# Changing a helical minibinder against a MarR family regulator

The target was a MarR family transcriptional regulator from Bacillales.

Target sequence: MKEYLKVIEQIYETFDQFKILVAQEVKEAQQLESFALTPQQEMMMVYIIRNQPVTSNDIAAYLNISKSAVSQVIPKLEEKKMINRQVNPSNRREIYITLGPRGQEYLQLLNHIDELLVRKYYSKVKLEELRDVLAILNKIVE

Its site was almost entirely helical, mixing aromatic residues (Y12, F15, F18, Y122) and aliphatic ones (including V22, V46, L110, L130 and L137) with charged groups such as K19 and D114. The binder had 64 residues and two helices.

Starting binder: MHYMEFLKMIDRVSKLAKRLLDLFRELEENPENAEEIEKEIEETAKELIKAIFDFILFIAEVSQ

Predicted structure:
Amino acid sequence: MKEYLKVIEQIYETFDQFKILVAQEVKEAQQLESFALTPQQEMMMVYIIRNQPVTSNDIAAYLNISKSAVSQVIPKLEEKKMINRQVNPSNRREIYITLGPRGQEYLQLLNHIDELLVRKYYSKVKLEELRDVLAILNKIVE
Amino acid sequence: MHYMEFLKMIDRVSKLAKRLLDLFRELEENPENAEEIEKEIEETAKELIKAIFDFILFIAEVSQ
Repeated sequence: MKEYLKVIEQIYETFDQFKILVAQEVKEAQQLESFALTPQQEMMMVYIIRNQPVTSNDIAAYLNISKSAVSQVIPKLEEKKMINRQVNPSNRREIYITLGPRGQEYLQLLNHIDELLVRKYYSKVKLEELRDVLAILNKIVE
Repeated sequence: MHYMEFLKMIDRVSKLAKRLLDLFRELEENPENAEEIEKEIEETAKELIKAIFDFILFIAEVSQ
């Protein structure tokens, strides 16, 4: 029991330290804070980046939040130039959302952060090492 | 844009490990509820193992 608790404590400390290191990398990308986005706004921006052009309904469905929540946020993102709104010419009730000029800058920053993390952390795990971990986990779970 | 998911997975592992430590302390302090607390320990340990595995799989996928 005491030996198991030491291992669990080491897992906690290792992952907590890792979280701090990664958060430091993101914070040192000094332009990220200038966008002043809430966590919900960040999730919306990531979805828009990946799927544009999208509608408010698409965003609400994907993020599992109300249309009302999306409708309250969209004008704020547009004011910051993060997104553009365009009327669908085939359906005048439908608004398409795409990246605005500042949204494009945000995308470039996100790509830069991803490249740093891949270079520093993700590339250290070899496929053979992953297979060994899987074999161990399967024994434990069965 | 994988860094957000990366941070979420790390945070989940850390929180599950901490919860497991807290449950072991609770077991020691509340022996009258041992059966219920031990069940929560087992469930939390399984969740921790799964979270670690999911994190390792995520790294393998984004490294390709």

All structures and binding outcomes below were computed, and none was measured. Each design was made from the best one so far, called the parent. The first parent, the starting binder, could not be placed reliably on the target.

## 1. S63->V

Here S63->V kept predicted binding about steady. The change replaced a small hydroxyl side chain with a branched hydrophobic one in the binder's C-terminal loop. Neither version had a dependable pose, and the parent stayed.

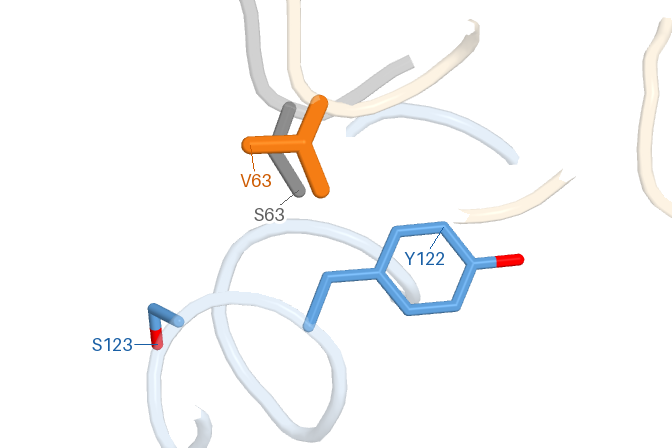
S63->V near target Y122 and S123, with the old side chain gray, the new one orange and target residues blue. These views use one predicted model apiece and draw its polar contacts as dashes; the text follows the consensus of the predictions, so the two can differ.

## 2. M1->L, H2->K and I10->Y

M1->L, H2->K and I10->Y together impaired predicted binding. They put a branched side chain and a positive charge at the binder's N-terminus and a large ring in helix 1. With the pose still uncertain, no contact could explain the loss, and the set was dropped.

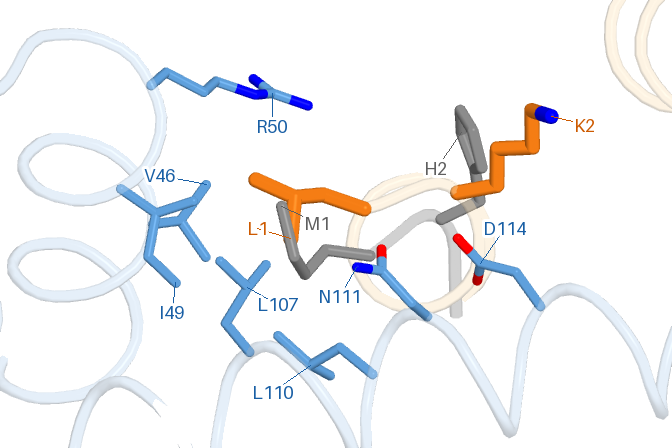
M1->L and H2->K near target V46, R50, L110 and D114.

## 3. Y3->I, I10->E and F24->Y

The variant with Y3->I, I10->E and F24->Y showed a loss in predicted affinity. Binder helix 1 gave up a ring and gained an acid, while position 24 acquired a hydroxyl. Neither design docked convincingly, so the cause remained open and the parent stood.

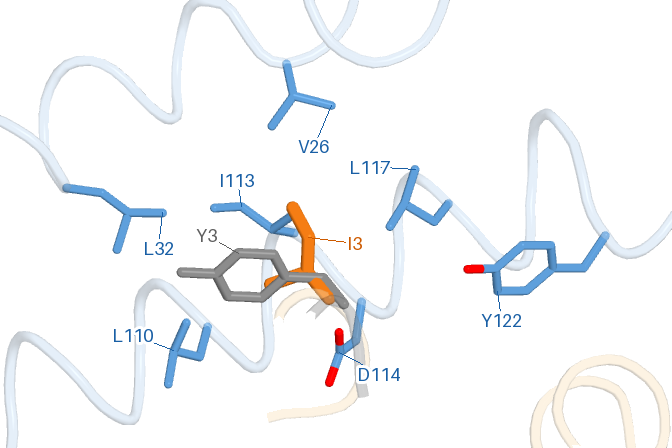
Y3->I near target V26, L110, I113 and D114.

## 4. S14->W and F58->V

S14->W and F58->V, one in each binder helix, disfavored modelled binding. Adding aromatic bulk to helix 1 while removing it from helix 2 still gave no trustworthy interface to interpret. Both changes were discarded.

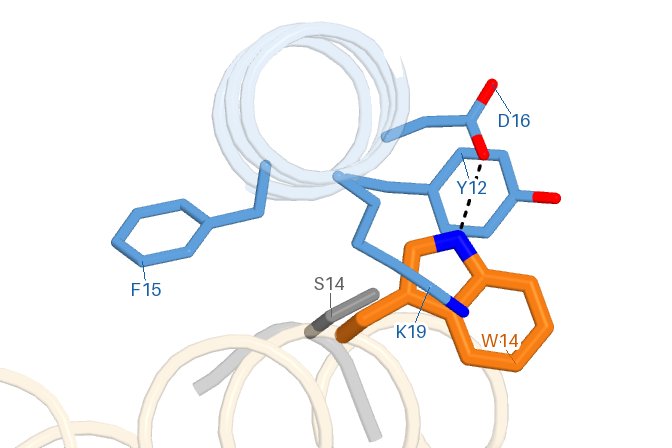
S14->W near target Y12, F15, D16 and K19.

## 5. F53->V and I56->V

Here F53->V and I56->V raised predicted binding, and the design became the parent. A well-defined pose appeared, with binder V53 against target L137 and binder V56 against target L130. Smaller hydrophobic side chains may have let helix 2 settle onto these leucines, although neither change was tested alone.

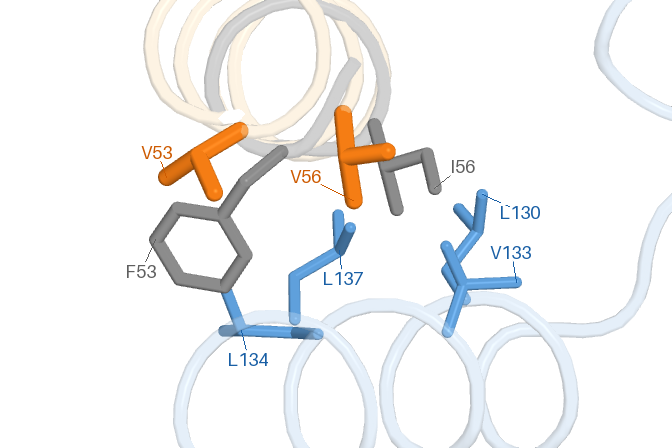
F53->V and I56->V near target L130, V133, L134 and L137.

## 6. H2->N, R25->K and V62->N

H2->N, R25->K and V62->N improved predicted binding, and all three were carried forward. Binder H2 had rested against target D114; N2 kept that contact and added a backbone hydrogen bond. Binder V62 had only grazed target V118 and Y122, whereas N62 lay against Y122. Neither R25 nor K25 touched the target consistently.

Elsewhere, binder S14, L21 and V56 gained contacts with target F15, Y12 and V133, respectively. Better seating at both ends of the chain was a plausible cause, but no single change could be credited.

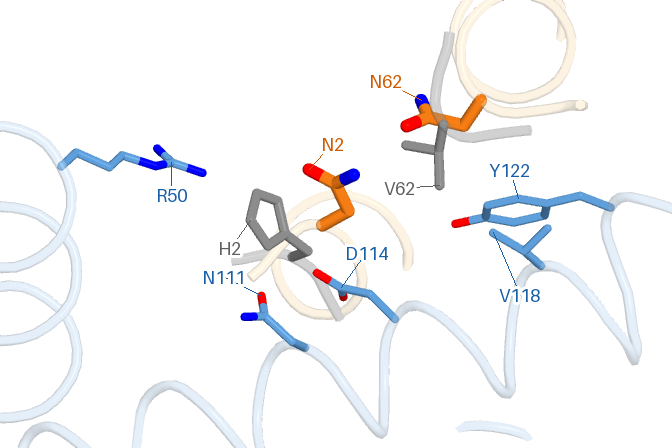
H2->N and V62->N near target D114, V118 and Y122.

## 7. Y3->I and F58->I

The variant with Y3->I and F58->I lost predicted affinity and was set aside. Binder Y3 had nestled among target V26, L110, I113 and L117, with a backbone hydrogen bond to D114, while binder F58 only brushed target Y122. The variant had no reliable pose. Losing the well-embedded tyrosine seemed the likelier cause, though the pair did not isolate it.

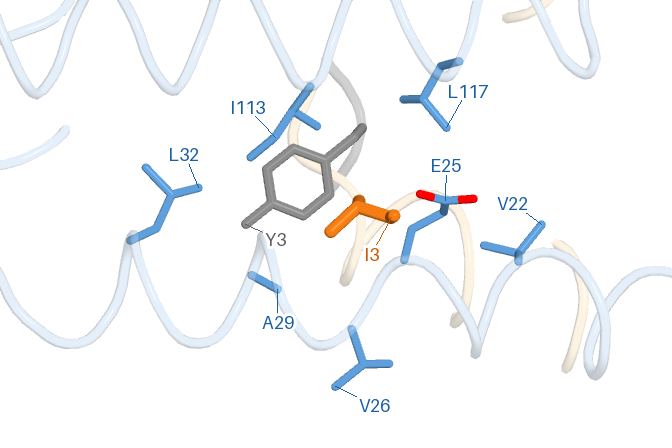
Y3->I near target V22, V26, I113 and L117.

## 8. A17->K

A17->K within the binding region strongly disfavored predicted binding. Binder A17 had sat against the ring of target Y12, and with lysine the binder could no longer be placed with confidence. A long, charged side chain probably did not fit where a methyl group had. Alanine stayed.

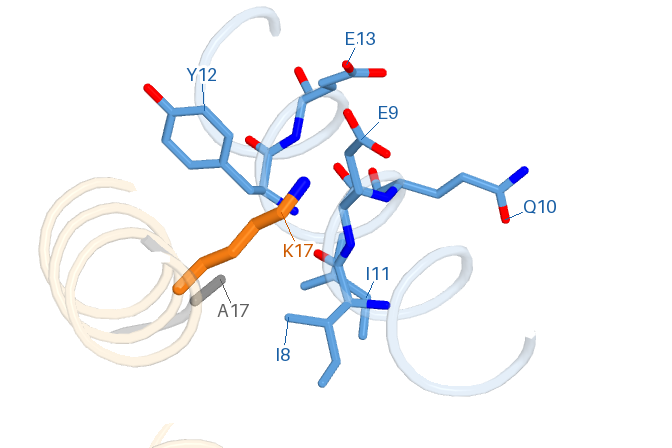
A17->K, laid onto the parent's pose, near target I8, E9, Y12 and E13.

## 9. Y3->L

Here Y3->L lowered predicted binding. Binder L3 still touched target V26, I113 and L117 and reached A29, but lost L110 and the backbone hydrogen bond to D114. Binder F6 gained target Y121, while binder M4 left target V46. Hydrophobicity alone seemed insufficient: the tyrosine's shape may have positioned the start of helix 1. Y3 was retained.

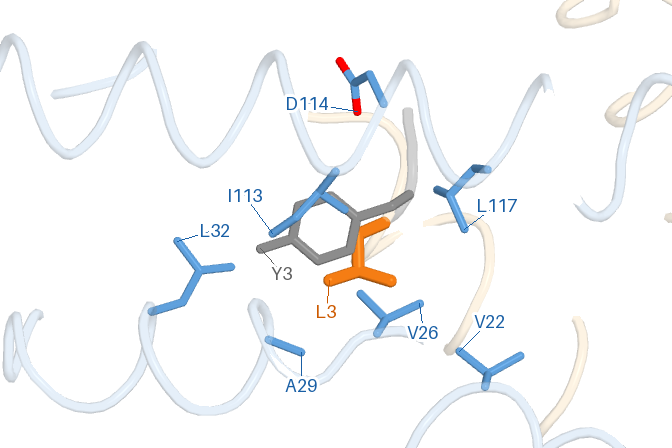
Y3->L near target V26, A29, I113, D114 and L117.

## 10. M1->G and M4->A

M1->G and M4->A impaired modelled binding and were not kept. Binder M1 had lain across target V46, I49, R50 and L110 and made a backbone hydrogen bond to D114; binder M4 also touched target V46. Neither replacement held a lasting contact, suggesting that this patch needed the reach of a longer nonpolar side chain.

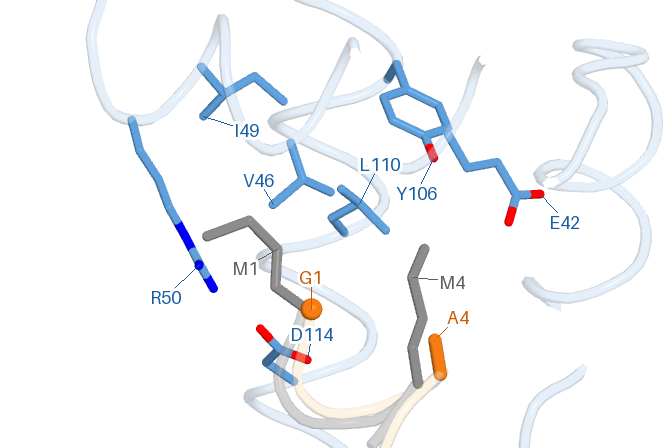
M1->G and M4->A near target V46, I49, R50, L110 and D114.

## 11. F58->W

The F58->W variant roughly matched the parent in predicted affinity. Binder W58 leaned on target Y122, which F58 had scarcely reached, but binder N62 lost that same tyrosine and binder L21 lost target Y12. The larger ring apparently traded one contact for others, and the parent stayed.

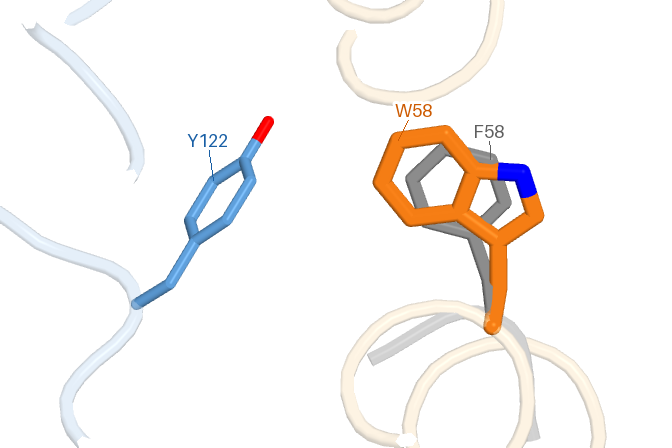
F58->W near target Y122.

## 12. I10->Y

I10->Y within the binding region disfavored predicted binding by a large margin. Binder I10 had fitted among target F15, F18 and K19, whereas the tyrosine variant had no credible pose. The longer, rigid ring with its polar tip was probably a poor match for that space, and isoleucine stayed.

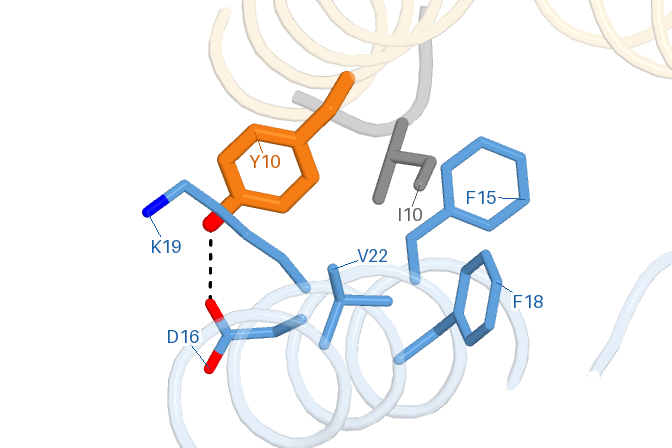
I10->Y near target F15, F18, K19 and V22.

## 13. N2->L

Here N2->L lowered predicted binding and was dropped. Binder N2 had contacted target D114 and formed a backbone hydrogen bond with it; with leucine the pose became uncertain. The two side chains are similar in size, so a polar amide may simply have suited a helix start beside an acid better.

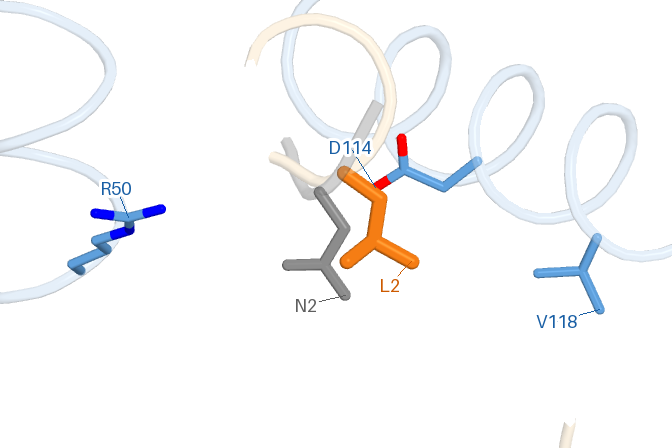
N2->L near target R50, D114 and V118.

## 14. F6->L

F6->L greatly improved predicted binding, giving a new parent. Binder F6 had touched target F18, V22, L117 and Y122, and L6 kept all but L117. Binder V53 gained target L134, while binder D11, S14 and L21 lost packing against target K19, F15 and Y12, respectively.

These contacts did not explain so large a gain. One possibility was that the smaller, more flexible leucine fitted between the target's aromatic rings with less strain.

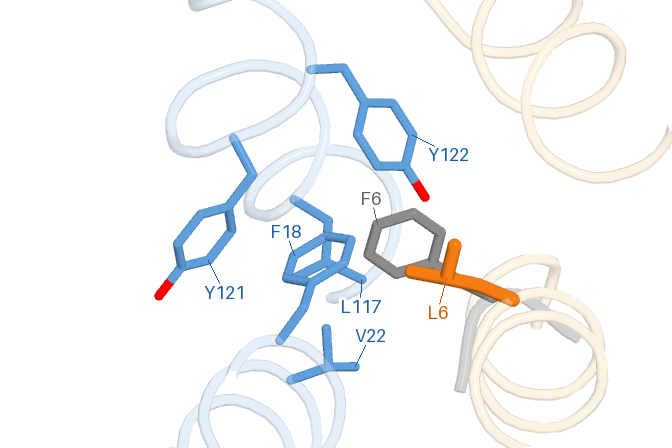
F6->L near target F18, V22, L117 and Y122.

## 15. M4->F and S14->K

The variant with M4->F and S14->K showed a predicted affinity loss and was discarded. Binder F4 kept target V46 and added E42 and L110. Binder K14 pressed against target Y12, F15 and D16, which serine had only skimmed, forming a salt bridge with D16 but approaching the like charge of target K19.

Binder Y3 exchanged target L110 for V22, and binder F24 gained target Y4, while binder L7 and I52 lost target V22 and L137, respectively. Repulsion or disturbed packing may have outweighed the new contacts.

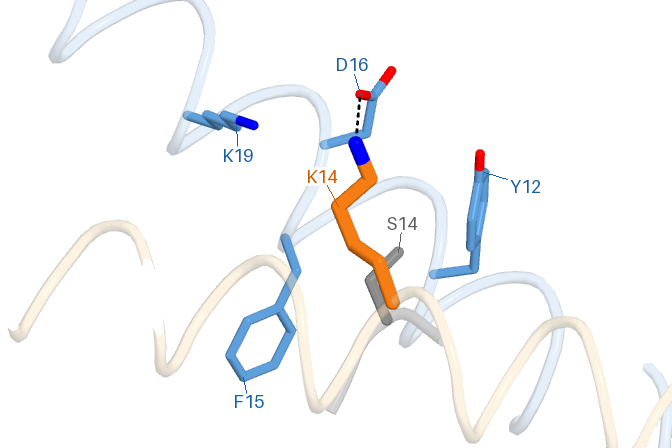
S14->K near target Y12, F15, D16 and K19.

## 16. K18->L

K18->L within the binding region disfavored computed binding, so lysine stayed. Both side chains lay against target Y12, and the differences appeared in helix 2. Binder I59 moved from target L130 to V125, while binder I52 and V53 lost target L137 and L134, respectively. The change may have shifted the whole binder, since the local contact offered no explanation.

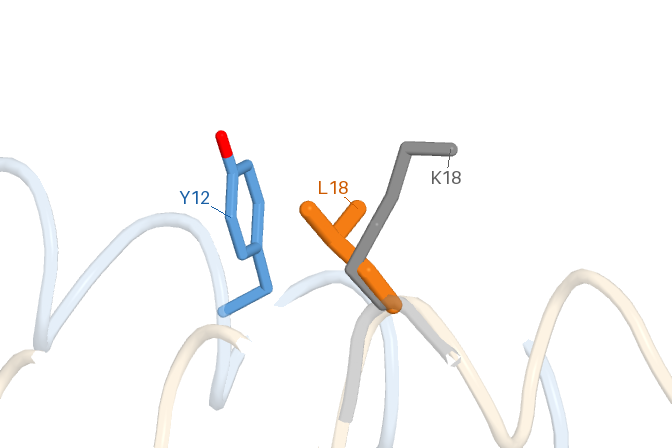
K18->L near target Y12.

## 17. V53->I

Here V53->I kept predicted binding about steady. Either binder residue touched target L134 and L137, and binder I49 gained target V141. The extra carbon appeared to be tolerated without clear benefit, and the parent was retained.

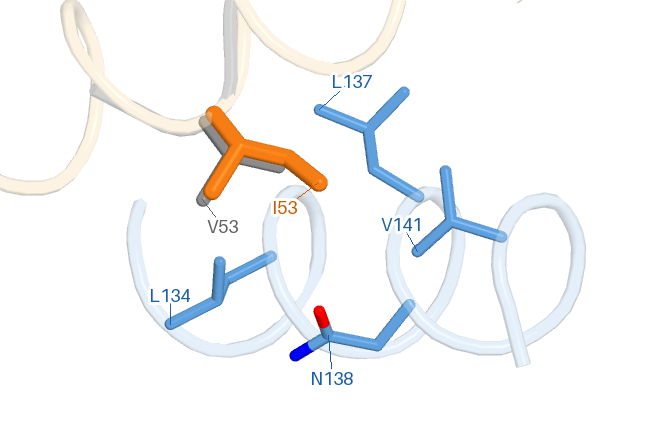
V53->I near target L134, L137 and V141.

## The resulting binder

Design 14 was the best overall, with far better predicted binding than the start and a confidently modelled interface. It carried H2->N, F6->L, R25->K, F53->V, I56->V and V62->N.

Final binder: MNYMELLKMIDRVSKLAKRLLDLFKELEENPENAEEIEKEIEETAKELIKAIVDFVLFIAENSQ

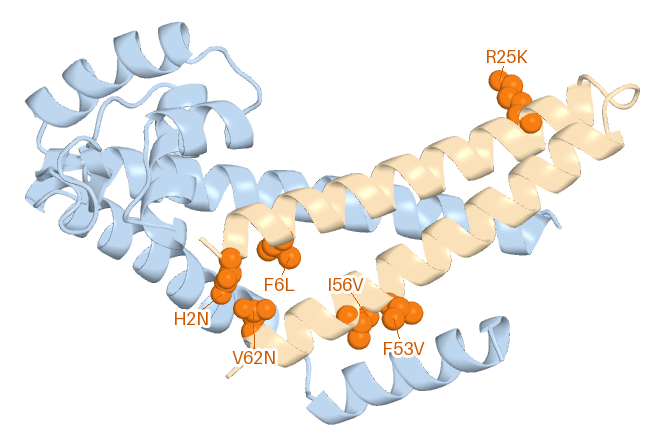
The whole final complex, with the target pale blue, the binder pale orange and side chains that differ from the start as orange spheres.

## What the predictions favored

At the binder's N-terminus, the predictions favored long nonpolar side chains over target V46 (binder M1 and M4), a polar N2 and an aromatic Y3 against target V26, L110 and I113. The first three binder residues made backbone hydrogen bonds to target D114.

Along helix 1, they favored medium aliphatic side chains facing the target's rings: binder L6 against target F18 and Y122, and binder I10 against target F15 and F18. Beside target Y12, they preferred a small A17 and lysine over leucine at position 18. Binder D11 formed a salt bridge with target K19, and binder L20, L21 and F24 covered the target's N-terminal stretch, though none of these four was tested alone.

On helix 2, they favored compact hydrophobic residues at 53 and 56, facing target L130, L134 and L137, with valine or isoleucine acceptable at 53. Binder I49, I52, F55 and I59 extended that nonpolar face, and binder N62 met target Y122.

The predictions argued against aromatic rings at binder positions 6 and 10, lysine at 17, leucine at 2, 3 or 18, and shortening both N-terminal methionines. Fit appeared to matter more than added bulk or extra contacts.